# Comparing nanobody mutants against Streptomyces thioredoxin

The target was thioredoxin from Streptomyces.

Target sequence: MSDSTPATPVVLDVWCELQCPDCHQALTDVHALRAKYGDRLDVRLRHFPLEKHKHAYAAAQAAEEAAAQGQDWPYIEAVLARTADLARTGEPLLVEVARELGLDAEEMDTALIDGRHMLIVDADQAEGKAIGVTGTPTYVIGDERLDGGKSQDGLRERIEEITDRLLAERG

Starting nanobody sequence: QLQLVESGGGLVQAGGSMRLSCAASGTSRLFVVGWHRQAPGKQRELVAKIGDDTGTYDDSVKGRFTISRDNTKNTVYLQMNSLKVEDTAVYYCAAVSPRNNREIYWGQGTQVTVSS

A model of the two together, with the target as the first chain:
């Protein structure tokens, strides 16, 4: 067993919203990164609902409720797989996805009505704006911000390079 | 640590006005602040929230309630005008401190009672 210093995971923030097709496309890289690094990399969704996407704000709240019920990434992925349906249906889809995943769908519906997660979503969006996020997805790791909404070769490889460096610096 | 203390609640006649205050300690600046309320037999609901300088309101209070902040006093206010009996509730201040640990902090609540 290693006796090195405590292993604080490297954090990768993915600034994202659940009505965004580009965020759905980003799941391939997210899956690969999580598979490669396991517990050494903490991939977090940071909320950045775009005003042009009518249901992104509600979906961000739903993701927070799903996380409170113990399922963040499975819920995020399930909603992202259905961005066109979300655009058309809105909050009923968010509740239906919760039910399909075995979450408490009645509590999900309540959470979307009573606004319990709004301040967290607002705080994320304000922080994203303050650090220069202008679109989704945007990756932040260490001191670097990487635009993931453009066709850029080598994005996952760059994230891996930064992750490896940060892990070595902690080791 | 962030602590929130509400004040200003009490009894008021319908049509009257009241101002709630939420004083924060344990931080030099509030980030995102909201007022929630819980009426008898109902779920807690957001009433108003403010980030930088722009307030956002539940439809039931638009045009009657105004949220504002005074960063020099680290205090957030809720001005409530044209009060109705259905505004009767316990009002809670809530805030998120900026940073790596995103938690919502709640005050203890202040009772507002609107009599007809």
């Amino acid at each position: 067993m290693s006796d090195s210093t405590p292993a604080t995971p490297v954090v990768l923030d993915v600034w994202c919203e659940l009505q965004c097709p580009d965020c759905h496309q980003a799941l391939t890289d997210v899956h690969a990164l999580r598979a490669k690094y396991g517990d050494r990399l903490d991939v977090r969704l940071r909320h950045f609902p775009l005003e042009k996407h009518k249901h992104a704000y509600a979906a961000a709240q739903a993701a927070e409720e799903a996380a409170a019920q113990g399922q963040d990434w499975p819920y995020i992925e399930a909603v992202l797989a259905r961005t066109a349906d979300l655009a058309r249906t809105g909050e009923p889809l968010l509740v239906e996805v919760a039910r399909e995943l075995g979450l408490d769908a009645e509590e999900m519906d309540t959470a979307l009505i009573d606004g319990r997660h709004m301040l967290i979503v607002d705080a994320d969006q304000a922080e994203g704006k303050a650090i220069g996020v202008t679109g989704t997805p945007t990756y932040v790791i260490g001191d670097e911000r990487l635009d993931g909404g453009k066709s850029q070769d080598g994005l996952r490889e760059r994230i891996e390079e930064i992750t490896d460096r940060l892990l070595a610096e902690r080791g | 640590q962030l602590q929130l203390v509400e004040s200003g609640g009490g009894l008021v006649q319908a049509g009257g006005s009241m101002r709630l205050s939420c004083a924060a300690s344990g931080t030099s600046r509030l980030f995102v602040v909201g007022w929630h309320r819980q009426a008898p037999g109902k779920q807690r609901e957001l009433v108003a929230k403010i980030g930088d300088d722009t307030g956002t309101y539940d439809d039931s209070v638009k045009g009657r309630f105004t949220i504002s902040r005074d960063n020099t006093k680290n205090t957030v206010y809720l001005q409530m005008n044209s009060l109705k009996v259905e505004d009767t509730a316990v009002y809670y201040c809530a805030a998120v401190s900026p940073r790596n640990n995103r938690e919502i902090y709640w005050g203890q609540g202040t009772q507002v009672t609107v009599s007809s």

Every structure and outcome here came from computational prediction, and none was measured in an assay.

## 1. Gly34→Val and Ala94→Tyr

The mutant combining Gly34→Val in CDR1 with Ala94→Tyr in CDR3 scored far below the starting design, which remained the reference, meaning the best design so far. Both original residues had only grazed target Leu119, and with the replacements the binder could not be placed reliably. A light contact need not mean spare room: one or both larger side chains may have crowded the leucine.

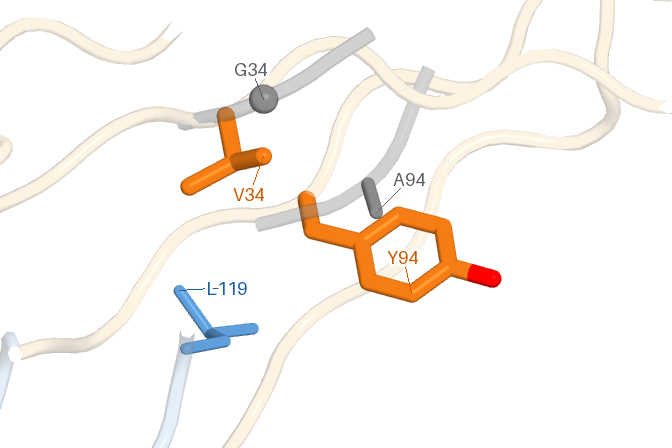
Gly34→Val and Ala94→Tyr beside target Leu119, with old side chains in gray, new ones in orange and target residues in blue. The close-ups each come from a single predicted structure, whose polar contacts are dashed; a bond that most other predictions lack is treated as absent in the text.

## 2. Val96→Trp and Glu103→Tyr

Two CDR3 edits, Val96→Trp and Glu103→Tyr, together scored far below the reference and were dropped. Val96 had rested against target Leu119, Ile120 and Ala123, while Glu103 just reached target Ile120. The mutant had no dependable binding geometry. Aromatic rings often suit hydrophobic surfaces, but at least one of these was perhaps too bulky here.

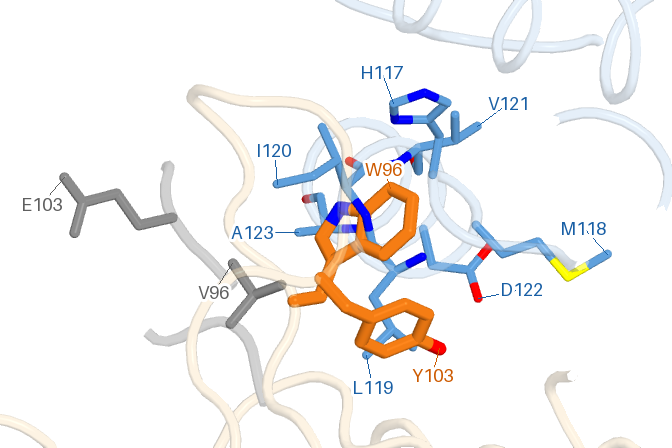
Val96→Trp and Glu103→Tyr, overlaid on the reference pose, along target His117 through Ala123.

## 3. Phe31→Leu and Gly34→Arg

With Phe31→Leu and Gly34→Arg in CDR1, the design scored far below the reference, so neither was kept. Phe31 had covered Ala123, Ala126 and Glu127 on a target helix, and Gly34 had lain at the edge of target Leu119. Leucine offers less surface than a phenyl ring, and arginine adds length and charge. The predicted complex was too uncertain to show which mattered.

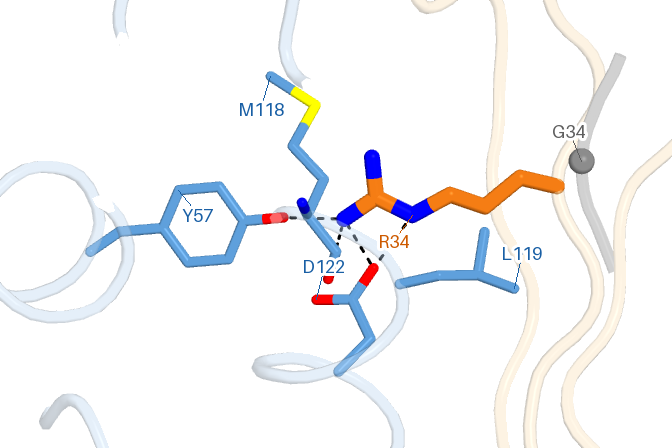
Gly34→Arg with target Tyr57, Met118, Leu119 and Asp122.

## 4. Val96→Thr and Glu103→Gln

The CDR3 pair Val96→Thr and Glu103→Gln scored above the reference, and both edits were carried forward. Where valine had met target Leu119, Ile120 and Ala123, threonine met only Leu119. Gln103 brushed target Ile120 just as glutamate had, while binder Ile104 gained packing against target His117 and Leu119.

Both edits roughly preserved shape: threonine swaps a methyl for a hydroxyl, and glutamine removes a negative charge. Losing that charge may have helped near an acidic target helix, but neither edit was tested alone.

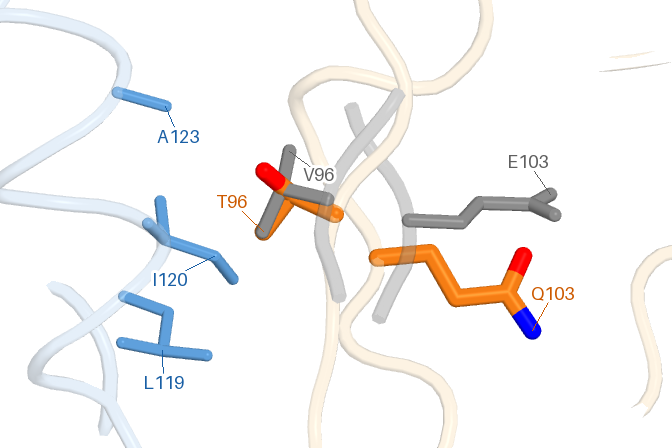
Val96→Thr and Glu103→Gln near target Leu119, Ile120 and Ala123.

## 5. Gly34→Ile and Ile104→Phe

Gly34→Ile in CDR1 and Ile104→Phe in CDR3 gave a mutant that scored far below the new reference and was set aside. Ile104 had lain against target His117, Leu119 and Ile120, with Gly34 skimming the same leucine. No trustworthy arrangement emerged afterward, possibly because both edits added bulk around that one target side chain.

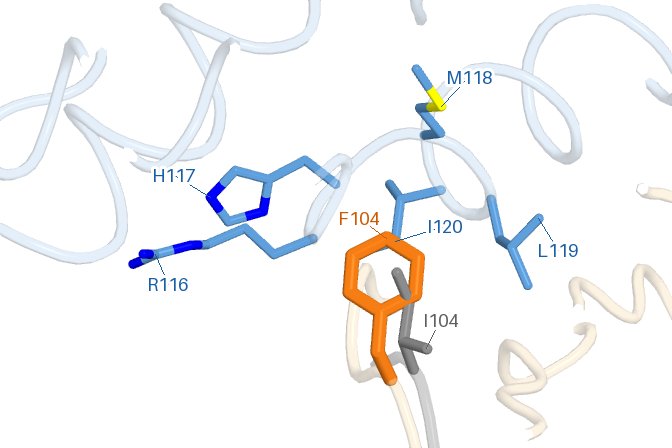
Ile104→Phe, superimposed on the reference pose, beside target Arg116 through Ile120.

## 6. Arg102→Asn and Ile104→Met

The mutant carrying Arg102→Asn and Ile104→Met in CDR3 scored below the reference and was not kept. Arg102 had formed salt bridges with target Glu64 and Asp124, whereas the shorter, neutral asparagine offered a hydrogen bond to Asp124. Met104 held on to target Leu119 and Ile120 but lost His117, and binder Thr96 picked up target Ile120. Either the lost charge pairing or methionine's greater flexibility could have been responsible.

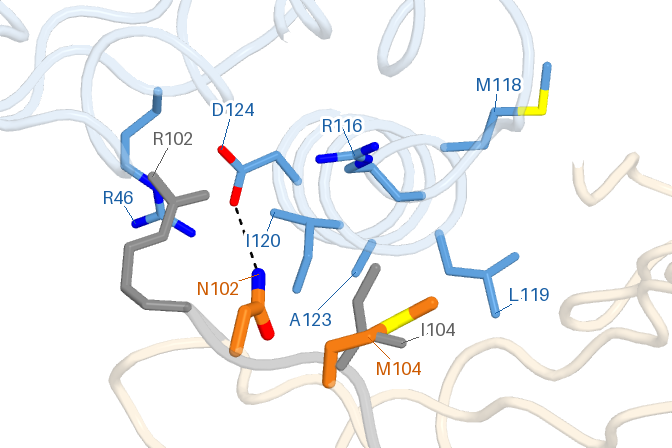
Arg102→Asn and Ile104→Met among target residues including Arg46, Leu119, Ile120 and Asp124.

## 7. Phe31→Leu and Ala94→Leu

Pairing Phe31→Leu in CDR1 with Ala94→Leu in CDR3 put the score far below the reference, which stood. Phe31 had reached target Ala123 and Ala126, but Leu31 reached only Ala123. Leu94 turned a faint contact with target Leu119 into real packing, while Leu46 in the binder's framework lost target Met118. Added packing at one spot may have come at the expense of the surrounding fit.

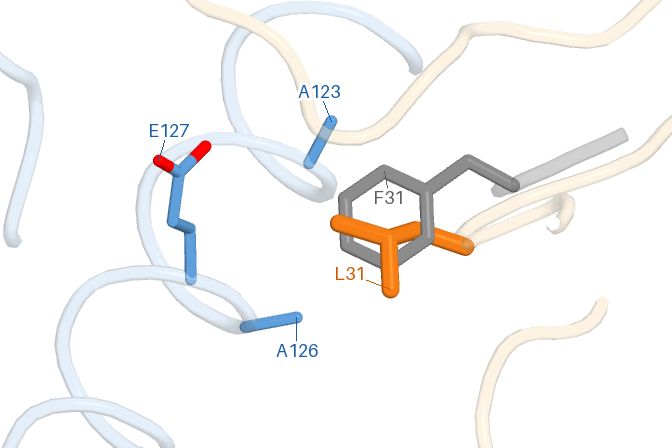
Phe31→Leu opposite target Ala123, Ala126 and Glu127.

## 8. Ile104→Val

On its own, Ile104→Val in CDR3 scored above the reference, and this mutant took its place. Valine, one carbon smaller, stayed against target Leu119 and Ile120 and gave up His117. The histidine contact was evidently dispensable, and a compact branched side chain may have settled more comfortably against the two aliphatic residues.

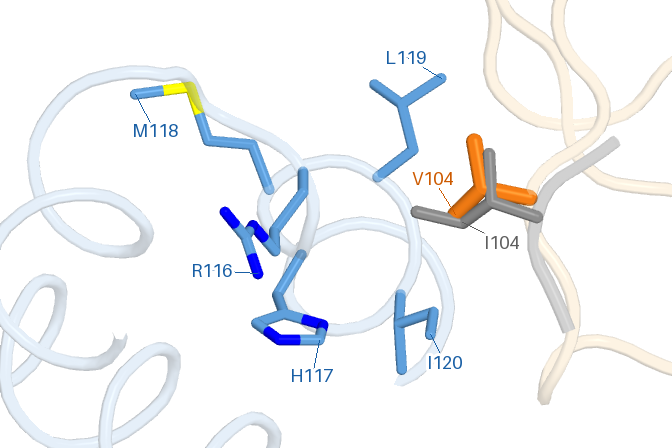
Ile104→Val beside target Arg116, His117, Met118, Leu119 and Ile120.

## 9. Asp53→Gly and Ser97→Thr

The mutant with Asp53→Gly in CDR2 and Ser97→Thr in CDR3 scored above the reference and replaced it. Neither position touched the target consistently, before or after. Elsewhere, packing was lost between binder Phe31 and target Ala126, and between binder His36 and target Gly115. These contacts did not explain the gain, though an indirect effect on loop shape or overall charge was possible.

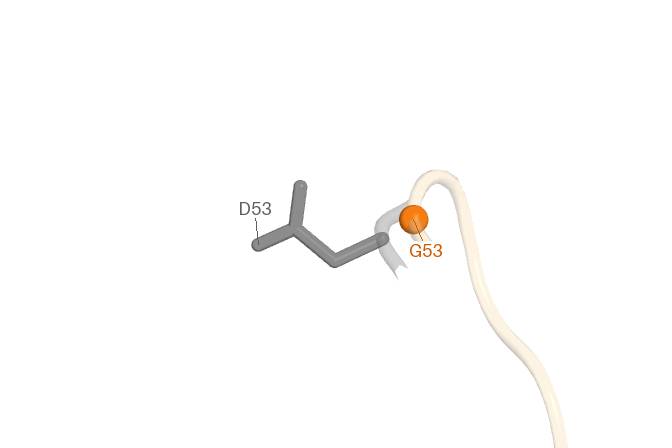
Asp53→Gly, with no target residue near enough to be drawn.

## 10. Phe31→Ile and Thr96→Ile

Together, Phe31→Ile in CDR1 and Thr96→Ile in CDR3 scored far below the reference and were discarded. Ile31 kept target Ala123 but lost Glu127. Ile96 extended from target Leu119 to Ile120 and Ala123, much as the original valine had.

The changes spread. Binder Val104 lost target Leu119, binder Trp106 lost target Arg116, and binder Gln43 moved from target Ile113 to Thr110, although binder Arg102 gained a salt bridge to target Asp124. The pair appeared to disturb how the whole binding face was seated.

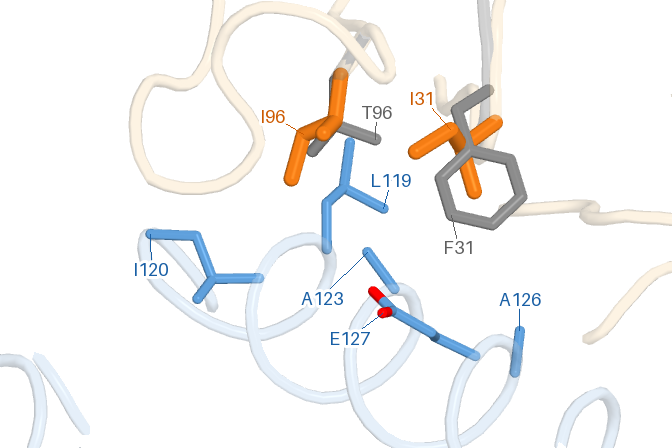
Thr96→Ile and Phe31→Ile along target Leu119, Ile120, Ala123, Ala126 and Glu127.

## 11. Gly34→Arg

Tested alone, Gly34→Arg scored far below the reference, so glycine stayed. Its glancing contact with target Leu119 gave way to a complex with no reliable orientation. This CDR1 edit was thus damaging even without the Phe31→Leu that accompanied it in mutant 3. A long, charged side chain probably fitted poorly beside the hydrophobic leucine.

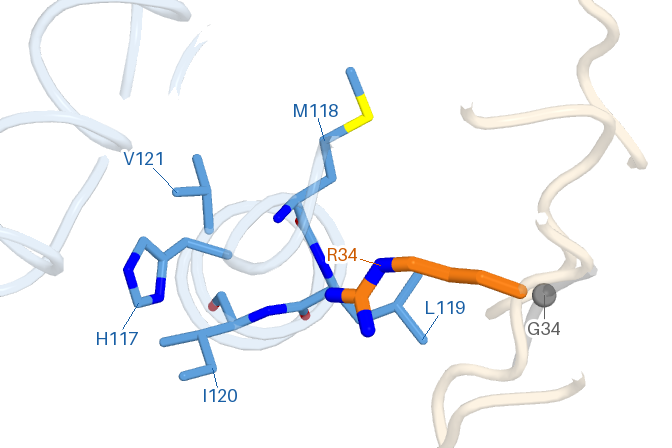
Gly34→Arg, laid over the reference pose, with target His117 through Val121.

## 12. Gly34→Ile

The single edit Gly34→Ile also scored far below the reference and was rejected. Where glycine had lightly met target Leu119, isoleucine left the binder without a convincing placement. Since a hydrophobic residue failed as a charged one had, size was the likelier problem, though the backbone may also have needed glycine's conformational freedom.

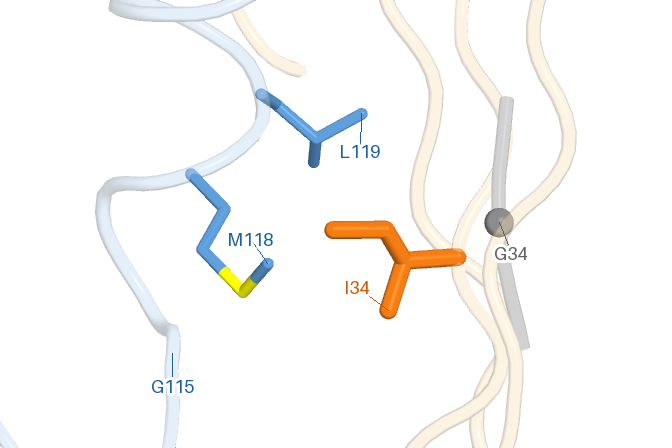
Gly34→Ile near target Gly115, Met118 and Leu119.

## 13. Val104→Ile

Val104→Ile, which restored the starting CDR3 residue, scored below the reference, and valine was retained. Both side chains sat against target Leu119 and Ile120, and binder Arg102 even gained a salt bridge with target Asp124. The contacts gave no clear reason for the decline, but the result agreed with mutant 8: valine was preferred in both backgrounds.

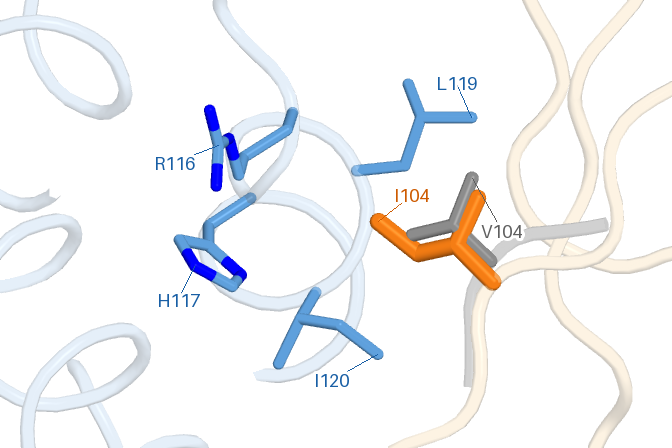
Val104→Ile with target Arg116, His117, Leu119 and Ile120.

## 14. Phe31→Lys

With Phe31→Lys in CDR1, the score fell below the reference, and the edit was dropped. Phenylalanine had spanned target Ala123 and Glu127. Lysine touched only Ala123 and formed no salt bridge with the glutamate, suggesting that a broad ring served better here than a complementary charge.

Farther away, binder Arg44 paired with target Asp114 but also approached the like-charged target Arg116, and binder Thr96 gained target Ile120.

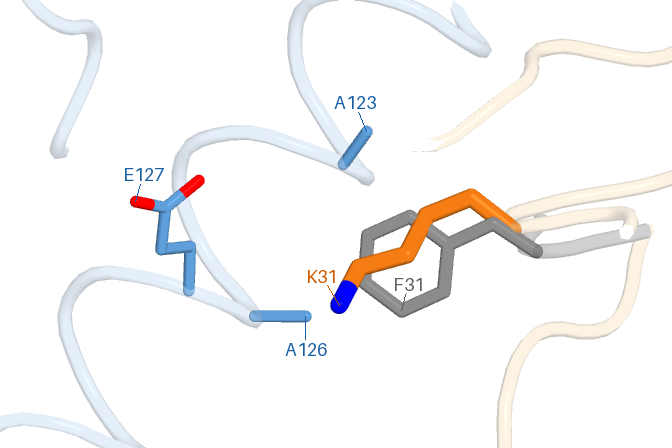
Phe31→Lys facing target Ala123, Ala126 and Glu127.

## 15. Val32→Arg

The CDR1 edit Val32→Arg scored far below the reference and went no further. Arginine lay against the same target residues as valine, Leu119, Asp122 and Ala123, without forming a salt bridge to the aspartate. Binder Arg102 gained one with target Asp124, while binder Arg44 drew near the positive target Arg116.

Target Asp122 already had a partner in binder Lys49. The edit may therefore have forced a large, poorly compensated charge into a space suited to valine.

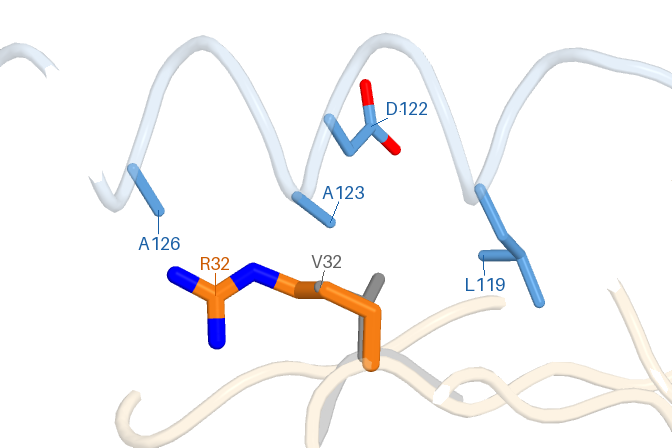
Val32→Arg against target Leu119, Asp122, Ala123 and Ala126.

## 16. Thr96→Asn

Thr96→Asn in CDR3 scored below the reference, leaving threonine in place. Asparagine traded packing against target Leu119 for a hydrogen bond to its backbone. Binder Arg44 also gained a hydrogen bond to the backbone of target Asp114, and binder Asn101 met target Ala123.

However, binder His36 lost its hydrogen bond to the backbone of target Gly115, and binder Gln43 and Lys49 came away from target Ile113 and Leu119, respectively. The new polar contacts apparently did not repay these losses.

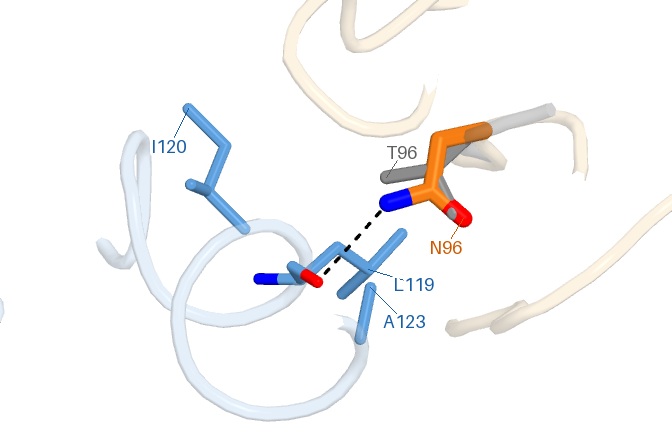
Thr96→Asn beside target Leu119, Ile120 and Ala123.

## 17. Gly34→Pro and Asn100→Arg

The combination of Gly34→Pro in CDR1 and Asn100→Arg in CDR3 scored far below the reference and was not adopted. Pro34 pressed against target Met118 and Leu119, where glycine had only grazed the leucine. Asn100 had skimmed target Ile120, Asp124 and Glu127. Arg100 packed against the first two, formed salt bridges with target Glu64 and Asp124, and hydrogen-bonded to the backbone of target Leu45, but sat near the like-charged target Arg46.

The binder also shifted. Its Phe31, Lys49 and Arg99 gained contacts with target Ala126, Met118 and Glu127, respectively, while its His36, Gln43 and Lys49 lost their links to target Gly115, Ile113 and Tyr57. Attractive local contacts seemed unable to compensate for the displacement.

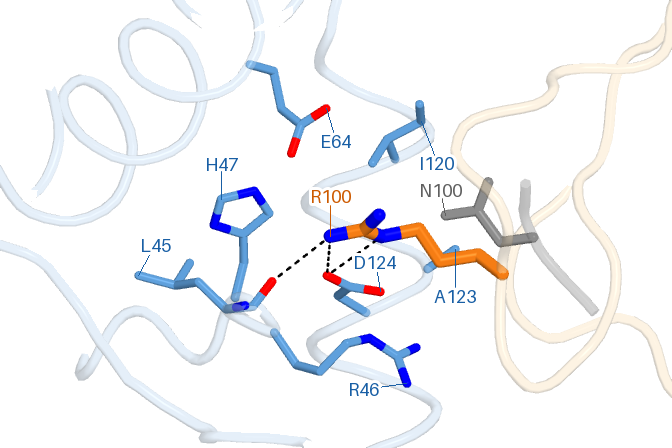
Asn100→Arg among target residues including Leu45, Arg46, Glu64, Ile120 and Asp124.

## 18. Ala94→Val and Arg99→His

Carrying Ala94→Val and Arg99→His in CDR3, this mutant scored below the reference, which was unchanged. Val94 engaged target Leu119 more fully than alanine had, but binder Val104 lost that leucine. Neither residue at position 99 made a lasting target contact. Binder His36 gained a hydrogen bond to the backbone of target Asp114, and binder Arg102 paired with target Asp124 while nearing target Arg46. Crowding around the leucine was plausible, though an indirect effect of Arg99→His could not be excluded.

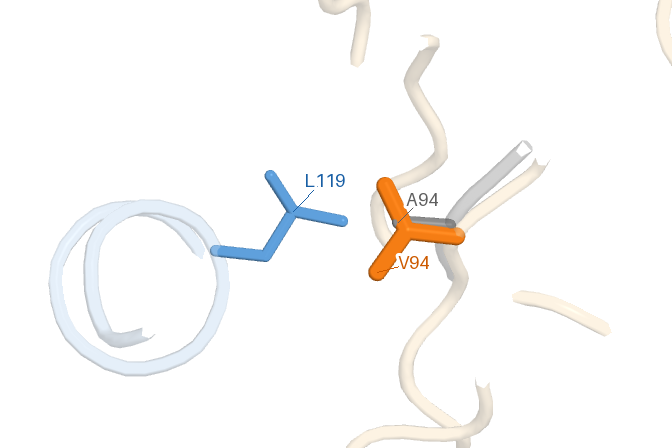
Ala94→Val next to target Leu119.

## The best design and what the target wants

Mutant 9 was the best overall. It carried Asp53→Gly, Val96→Thr, Ser97→Thr, Glu103→Gln and Ile104→Val, scored far above the starting design, and had a confidently predicted interface.

Final sequence: QLQLVESGGGLVQAGGSMRLSCAASGTSRLFVVGWHRQAPGKQRELVAKIGDGTGTYDDSVKGRFTISRDNTKNTVYLQMNSLKVEDTAVYYCAATTPRNNRQVYWGQGTQVTVSS

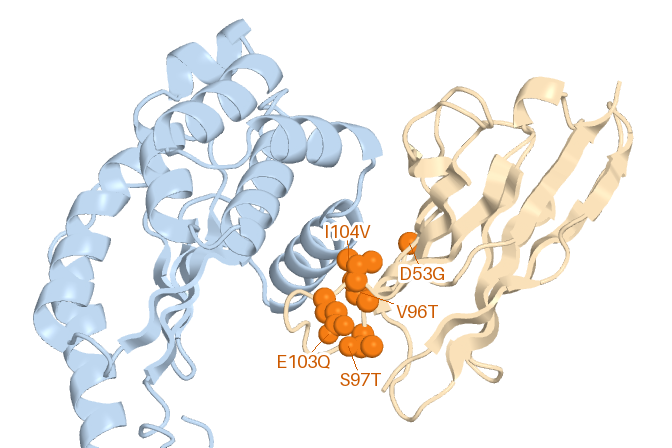
The whole final complex, with the target in pale blue, the binder in pale orange and side chains that differ from the start as orange spheres.

The predictions favored compact side chains around target Leu119, Ile120 and Ala123: valine at binder positions 32 and 104, and threonine at 96. They also favored glycine at 34 and probably alanine at 94, although the latter was only changed alongside other edits. At position 31, they preferred a phenyl ring lying across target Ala123 and Glu127.

Polar and framework contacts surrounded this core. Binder Lys49 formed a salt bridge with target Asp122 and a hydrogen bond with target Tyr57, while binder Arg102 paired with target Glu64. Framework His36, Gln43, Leu46 and Trp106 met target Gly115, Ile113, Met118 and Arg116, respectively. None of these binder residues was edited alone, so their value was inferred largely from the modelled structure.

The predictions disfavored added bulk beside target Leu119, positive charge at binder positions 31, 32 and 34, and new contacts gained at the cost of the existing fit. For predicted binding, a close fit of small side chains against this helix counted for more than extra salt bridges or larger hydrophobic groups.